Scientist: The site on this bacterial N-acetyltransferase mixes aromatic side chains with acidic loops. How does a minibinder cover the greasy parts while satisfying the polar groups around them?

The target sequence: MMYLETERLIVRSLQQSDELPFIEMASDGSLTEIYGDCGECHKWMGRFISEAMELEALNNPRNEYLAFAIEEKVSHAVVGSVGSSFYEDFDEVGVTYFIGAKYRGNGYAAEALLSFVNYLCTTYDIAKLVATANVHNIASCKTLEQADFVLVETKMYQDLYDECEGMSNIYIRKK

The starting binder: SDDEIEELFDASLEAARAVRRERRRRGSMSASESIELFRERKRELLGDDDDDNEEIALQIYFLFLYYMR

Modelled complex:
């Protein structure tokens, strides 16, 4: 079980009560790049959360993805997610995150991600993390830099969910 | 039903993993090729009668591609 406090946030293990806030974030149209057309997500979101809880219990981030909740301390609102998986294209554990549209512009992504990457490196003895962002995604590039990722390469790259190659920044964070 | 959703979720996860393995083997795959492979693998696991769940399966597929990059 994970519970990380930051100045304004709690980054923590998913729990079954996160189903409704995740459905709400998925349903406002701002996360279609992650959830696709979200019309049916109420039918499977509960299973996703139980899967994420099972995968966390395996303690195996080099083989299974991890997904976690980002919560605001004061309101208790679930505002986004951080996660990791093994990025086969780089032979390293990589990180991903999102913030729901209502909560963007507050620096929450960087605040959560910095705490999360410290947790990953410490808990799983990971020496190096990778992340990627399209060069035009200025917010993501800034978030990664604020979480102590360092740009090491810019190249044409196609992420698994991309329709085609795009110029992308490749970031590394060492422990 | 809960059993149907669990089976669909598990099959979709396995199908998404198969797409990830194939993309690594080839070096790249177009989005349309990836979606077609996903559909093929899901059909192999669940049979032809799951056409009603296509939209749900694609939602699960994109979720897993995001988290399992």
């Amino acid at each position: 079980m994970m519970y990380l406090e930051t100045e304004r946030l709690i980054v923590r293990s998913l729990q079954q009560s996160d189903e409704l806030p995740f459905i709400e974030m998925a349903s406002d149209g701002s996360l279609t790049e992650i959830y696709g057309d979200c019309g049916e997500c109420h039918k499977w979101m509960g299973r996703f959360i139980s899967e994420a809880m099972e995968l966390e219990a395996l303690n195996n981030p080099r083989n299974e993805y991890l997904a976690f909740a980002i919560e605001e301390k004061v309101s208790h609102a679930v505002v986004g997610s951080v996660g990791s998986s093994f990025y086969e294209d780089f032979d390293e554990v990589g990180v991903t995150y999102f913030i729901g549209a209502k909560y963007r512009g507050n620096g929450y992504a960087a605040e959560a991600l910095l705490s999360f990457v410290n947790y990953l490196c410490t808990t799983y003895d990971i020496a190096k993390l990778v992340a990627t962002a399209n060069v035009h995604n200025i917010a993501s590039c800034k978030t990664l830099e604020q979480a102590d990722f360092v740009l090491v390469e810019t190249k044409m790259y196609q992420d698994l969910y991309d329709e085609c190659e795009g110029m992308s920044n490749i970031y590394i964070r060492k422990k | 039903s809960d059993d149907e959703i669990e089976e669909l979720f598990d099959a979709s996860l396995e199908a998404a993993r198969a797409v990830r393995r194939e993309r690594r083997r080839r070096g790249s795959m177009s989005a349309s090729e990836s979606i077609e492979l996903f559909r093929e693998r899901k059909r192999e696991l669940l049979g032809d009668d799951d056409d009603d769940n296509e939209e749900i399966a694609l939602q699960i597929y994109f979720l897993f591609l995001y988290y399992m990059r």

Colleague: The binder's first and third helices make most of the contacts, and we can compare each variant with the baseline, the best design so far. All structures and binding outcomes here are computed, not measured.

Scientist: What does the binder mutation pair R24N/Q59K do?

Colleague: Predicted binding is far weaker. In the baseline, R24 in the first helix forms a salt bridge with target E88, while Q59 in the third hydrogen-bonds to target W44 and the backbone of D37 and C41. The variant has no reliable pose, so its contacts cannot explain the loss.

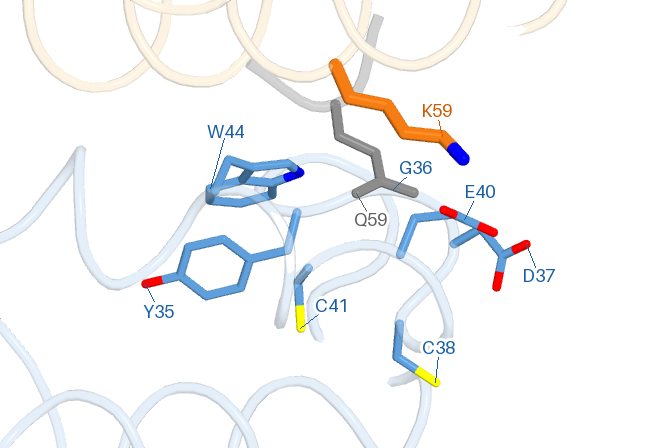
Q59K near target D37, C41 and W44, with the old side chain gray, the new one orange and target residues blue. The close-ups each come from a single predicted structure, whose polar contacts are dashed; a bond that most other predictions lack is treated as absent in the text.

Scientist: And R17G/R23L, both in the first helix?

Colleague: Predicted binding is about the same, so the baseline stays. The salt bridges to target E64 and D89 disappear, though L23 still rests against target L160. Those charge pairs seem dispensable, perhaps because water competes for them.

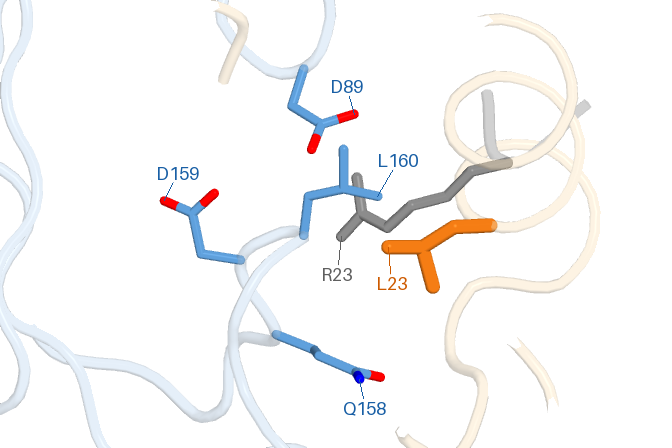
R23L with target D89, Q158 and L160.

Scientist: How about R20I/Q59R?

Colleague: That variant is predicted to bind worse. I20, in the first helix, keeps contact with target L160 but gives up the salt bridge to E88. R59 lies against target G36 without glutamine's hydrogen bonds. Either loss could be responsible.

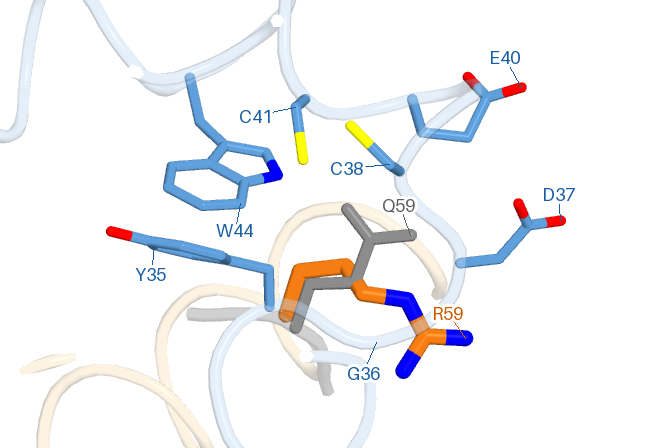
Q59R with target G36, D37, C41 and W44.

Scientist: What happens with Y66F/R69S, at the binder's tail end?

Colleague: The modelled interface is essentially unchanged, and neither mutation is kept. Without the hydroxyl, F66 loses hydrogen bonds to target T96 and the Y97 backbone, but nestles among I34, T96, Y97 and F98. S69 replaces a salt bridge to target D159 with a hydrogen bond.

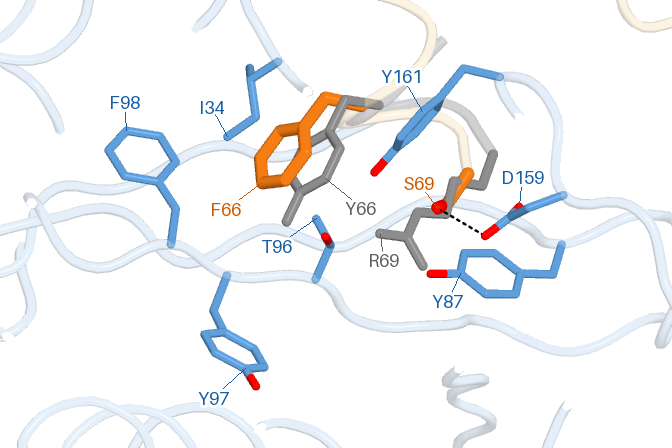
Y66F/R69S with target I34, T96, Y97, F98 and D159.

Scientist: And R24K/F64N?

Colleague: The pair is expected to hurt. K24 preserves the salt bridge to target E88, though not the backbone hydrogen bond. In the third helix, N64 loses phenylalanine's contact with target Y65, so stripping away aromatic surface may be the cost.

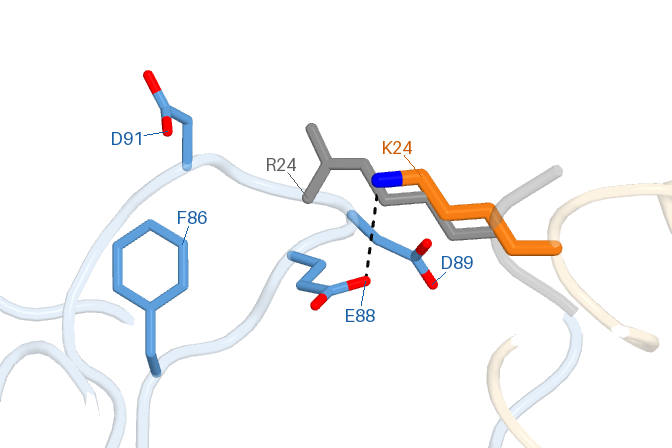
R24K with target E88 and D89.

Scientist: What about the aromatic substitutions R20Y/R69W?

Colleague: Predicted binding is weaker. Y20 still touches target E88 and L160, and W69 spreads over target S85, Y87, D159 and L160. The salt bridges to E88 and D159 are gone, however, and rings may be poor partners for these acidic surroundings.

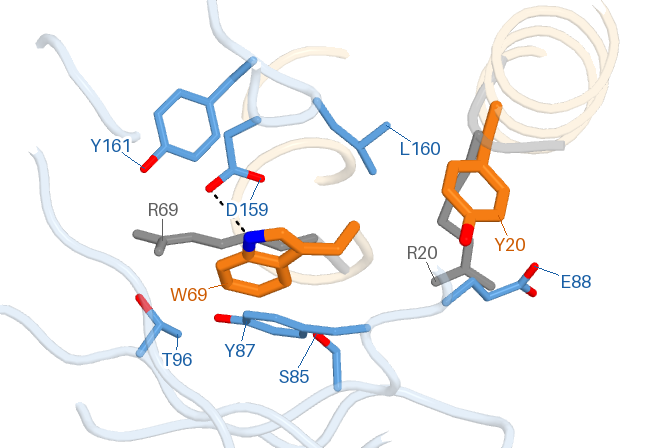
R20Y/R69W with target Y87, E88, D159 and L160.

Scientist: How does Q59E/L63V fare, in the third helix?

Colleague: The modelled interface improves, making this the new baseline. E59 keeps the hydrogen bond to target W44 and now bonds to the backbone of G39, E40 and C41. A carboxylate can accept hydrogen bonds from backbone NH groups, which may explain an acid fitting beside an acidic loop. V63 touches target Y35, W44 and F48, as leucine does. Neither mutation is isolated, so the credit stays with the pair.

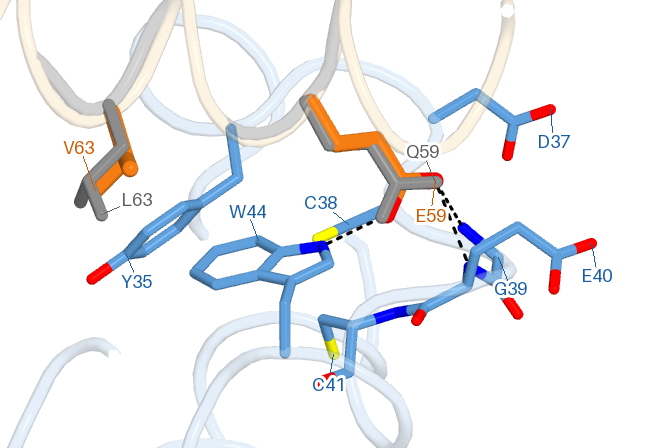
Q59E/L63V with target Y35, G39, E40, C41 and W44.

Scientist: On that baseline, what does S28I/Y66F do?

Colleague: It is predicted to bind better, and both mutations carry forward. In the loop after the first helix, I28 reaches target E165, where serine has no lasting contact. F66 again exchanges hydrogen bonds for contact with target Y97 and F98. Since Y66F also appears in a neutral pair, its own share is uncertain.

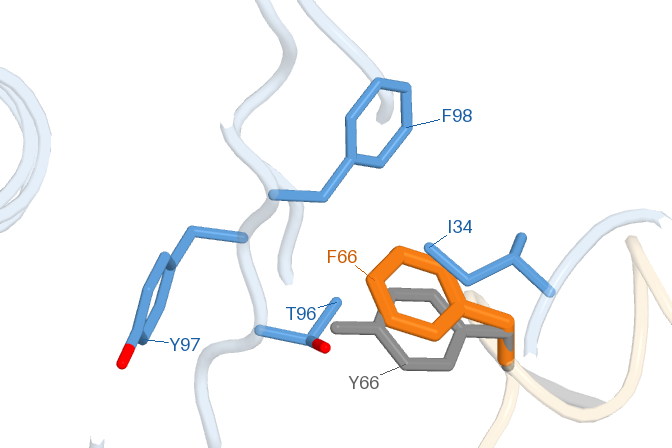
Y66F with target I34, T96, Y97 and F98.

Scientist: And F64V/R69I?

Colleague: The modelled interface deteriorates. F64 lies against target F48 and Y65, whereas the smaller valine only grazes Y65. I69 keeps contact with target Y87 but loses the bonds to S85, T132 and D159. Both losses plausibly matter.

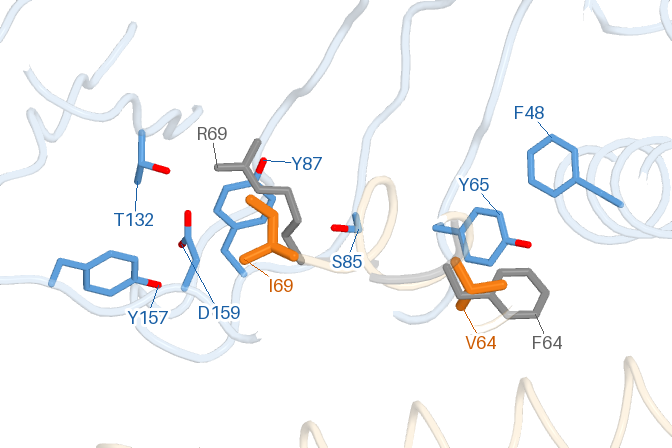
F64V/R69I with target F48, Y65, Y87, T132 and D159.

Scientist: What comes of R17W/R69Y?

Colleague: Predicted binding is much weaker. W17 finds no steady partner in place of target E64, and Y69 only skims target Y87 and T132, without the D159 salt bridge. Because a variant with glycine at 17 is tolerated, I suspect ill-fitting bulk more than the lost E64 bridge.

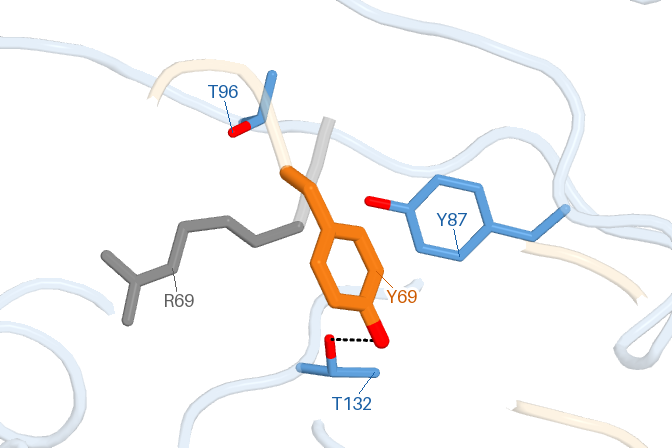
R69Y with target Y87, T96 and T132, the old binder overlaid on the new pose.

Scientist: Suppose two phenylalanines become leucines, F9L/F66L?

Colleague: That variant is predicted to bind far more weakly. In the first helix, L9 loses target F48 and E51, touching W44 and R47. L66 leaves target T96, Y97 and F98, and the whole binder shifts. The flat rings may fix its position in a way leucine cannot.

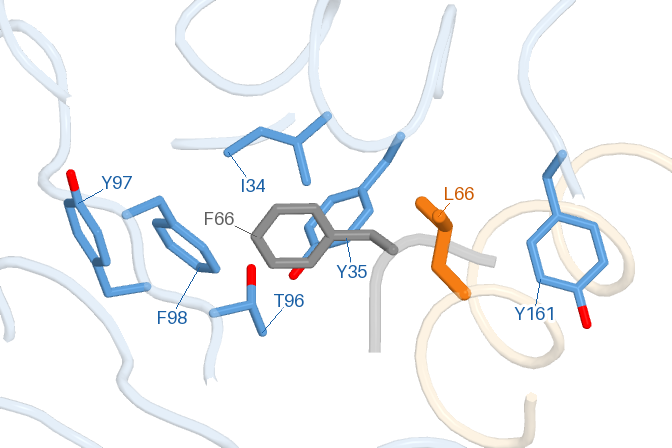
F66L with target I34, Y35, T96, Y97 and F98.

Scientist: And F9A/R23P?

Colleague: The modelled interface deteriorates sharply. A9 retains only target R47, again abandoning F48 and E51. P23 loses arginine's hydrogen bonds to the backbone of target Q158 and D159. Proline can also distort a helix, so the missing ring may be only part of the damage.

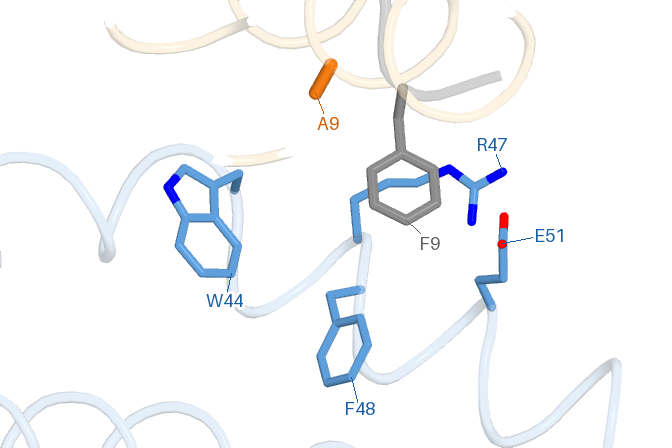
F9A with target R47, F48 and E51.

Scientist: What about I5F/F64G?

Colleague: It is predicted to bind worse. Early in the first helix, F5 adds target W44 and R47 to isoleucine's contact with K43, but G64 loses target F48 and Y65. Each replacement of F64 accompanies a predicted loss, which suggests its ring matters, although another mutation is always present.

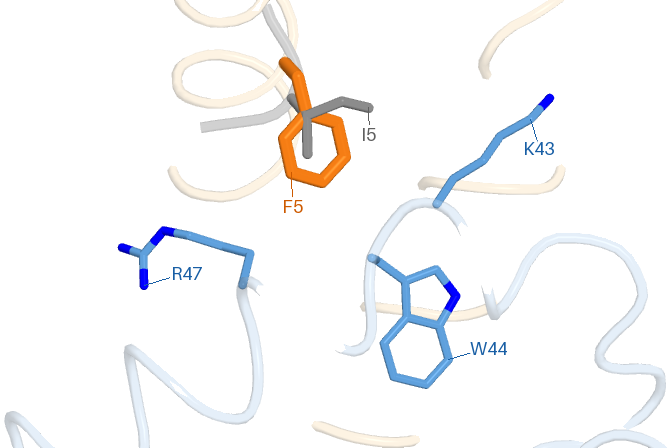
I5F with target K43, W44 and R47.

Scientist: How does S34K/E55R turn out?

Colleague: Predicted binding is stronger, and this becomes the baseline. In the second helix, K34 hydrogen-bonds to the backbone of target L160 and D162, where serine has no stable contact. In the third, E55 sits close to the like-charged target E40, whereas R55 forms salt bridges with D37 and E40. Turning repulsion into attraction probably helps, but K34 may contribute too.

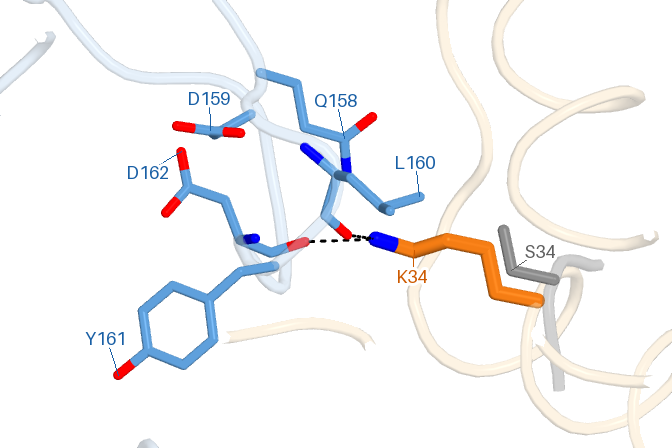
S34K with target L160, Y161 and D162.

Scientist: And F62R/R69Q?

Colleague: Predicted binding hardly moves, so neither is adopted. In the third helix, R62 rests against target G36, which phenylalanine merely brushes. Q69 loses the salt bridge to target D159 but keeps the Y87 contact and the backbone bond to S85. As with serine, a neutral polar residue seems acceptable here.

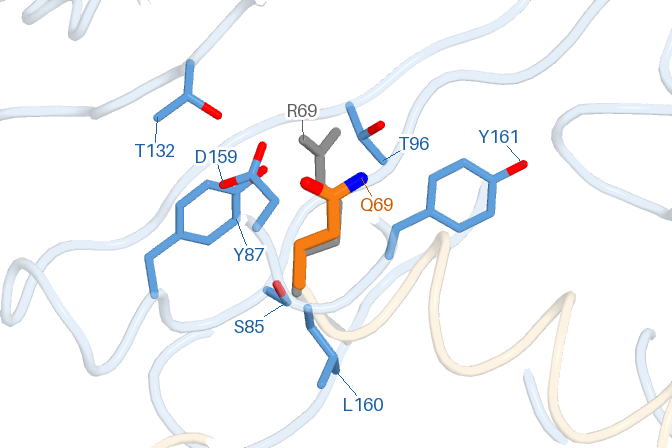
R69Q with target S85, Y87 and D159.

Scientist: What does I5R/E59L do?

Colleague: It is expected to hurt. R5 makes more contact with target K43, bringing positive charges together. L59 still touches target E40 and W44, but its side chain cannot hydrogen-bond to W44 or the loop backbone. That fits a need for a hydrogen-bond acceptor at 59, though R5 may share the blame.

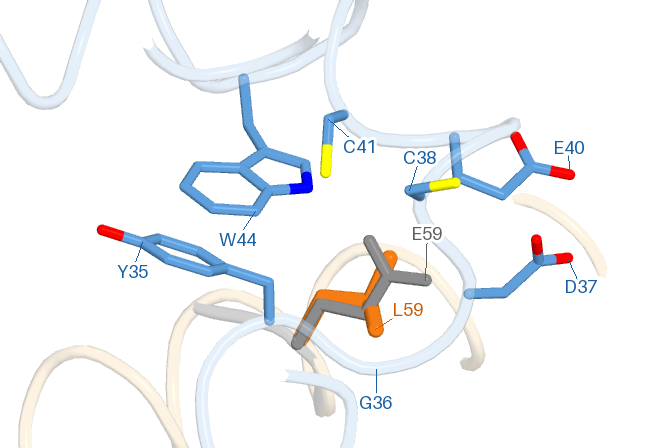
E59L with target C38, E40, C41 and W44.

Scientist: And L13I/R24A, in the first helix?

Colleague: Predicted binding is about level, and the baseline stands. I13 loses a marginal contact with target E51, and A24 gives up the salt bridge and backbone bond to target E88. R24 therefore looks dispensable, pointing toward Q59K and F64N as the likelier culprits in the earlier pairs.

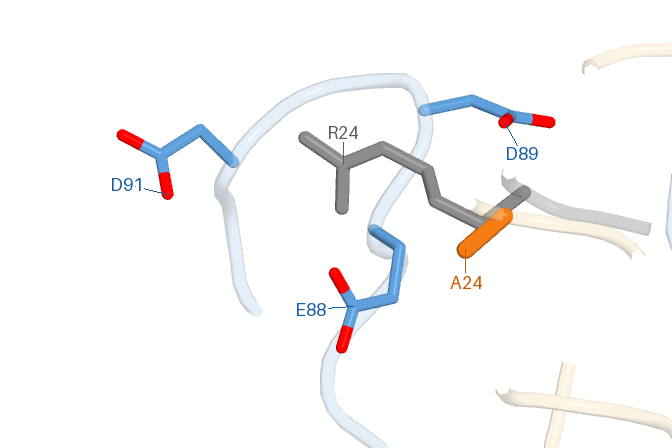
R24A with target E88 and D89.

Scientist: Which design comes out best overall?

Colleague: The one carrying S28I/S34K/E55R/Q59E/L63V/Y66F. It is predicted to bind far better than the start, with a confidently modelled interface.

Its sequence: SDDEIEELFDASLEAARAVRRERRRRGIMSASEKIELFRERKRELLGDDDDDNERIALEIYFVFLFYMR

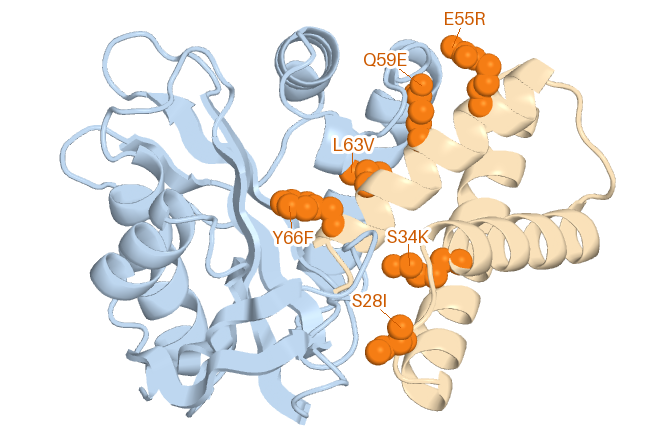
The final complex, with the target pale blue, the binder pale orange and side chains that differ from the start as orange spheres.

Scientist: So what does this target want from a binder?

Colleague: With the caveat that every mutation comes paired, the predictions favor an aromatic core: binder F9 against target R47 and F48, F64 against target Y65, and F66 among target I34, Y97 and F98. Binder V63 and Y67 also line that surface, though Y67 is never varied.

At binder position 59 they favor an acceptor, glutamate in the best design, facing target W44 and the G39 to C41 backbone. Around the edge they favor arginine at 55 beside target D37 and E40, lysine at 34 reaching the target's L160 and D162 backbone, and isoleucine at 28 against target E165. Keeping R20 by target E88 also looks favorable, while the arginines at 17, 23 and 24 seem more negotiable.

They argue against shrinking the core rings, putting proline in the first helix, or placing bulky hydrophobic residues at 69. They also disfavor lysine, arginine or leucine at 59, where backbone hydrogen bonding appears to count for more than the loop's overall charge.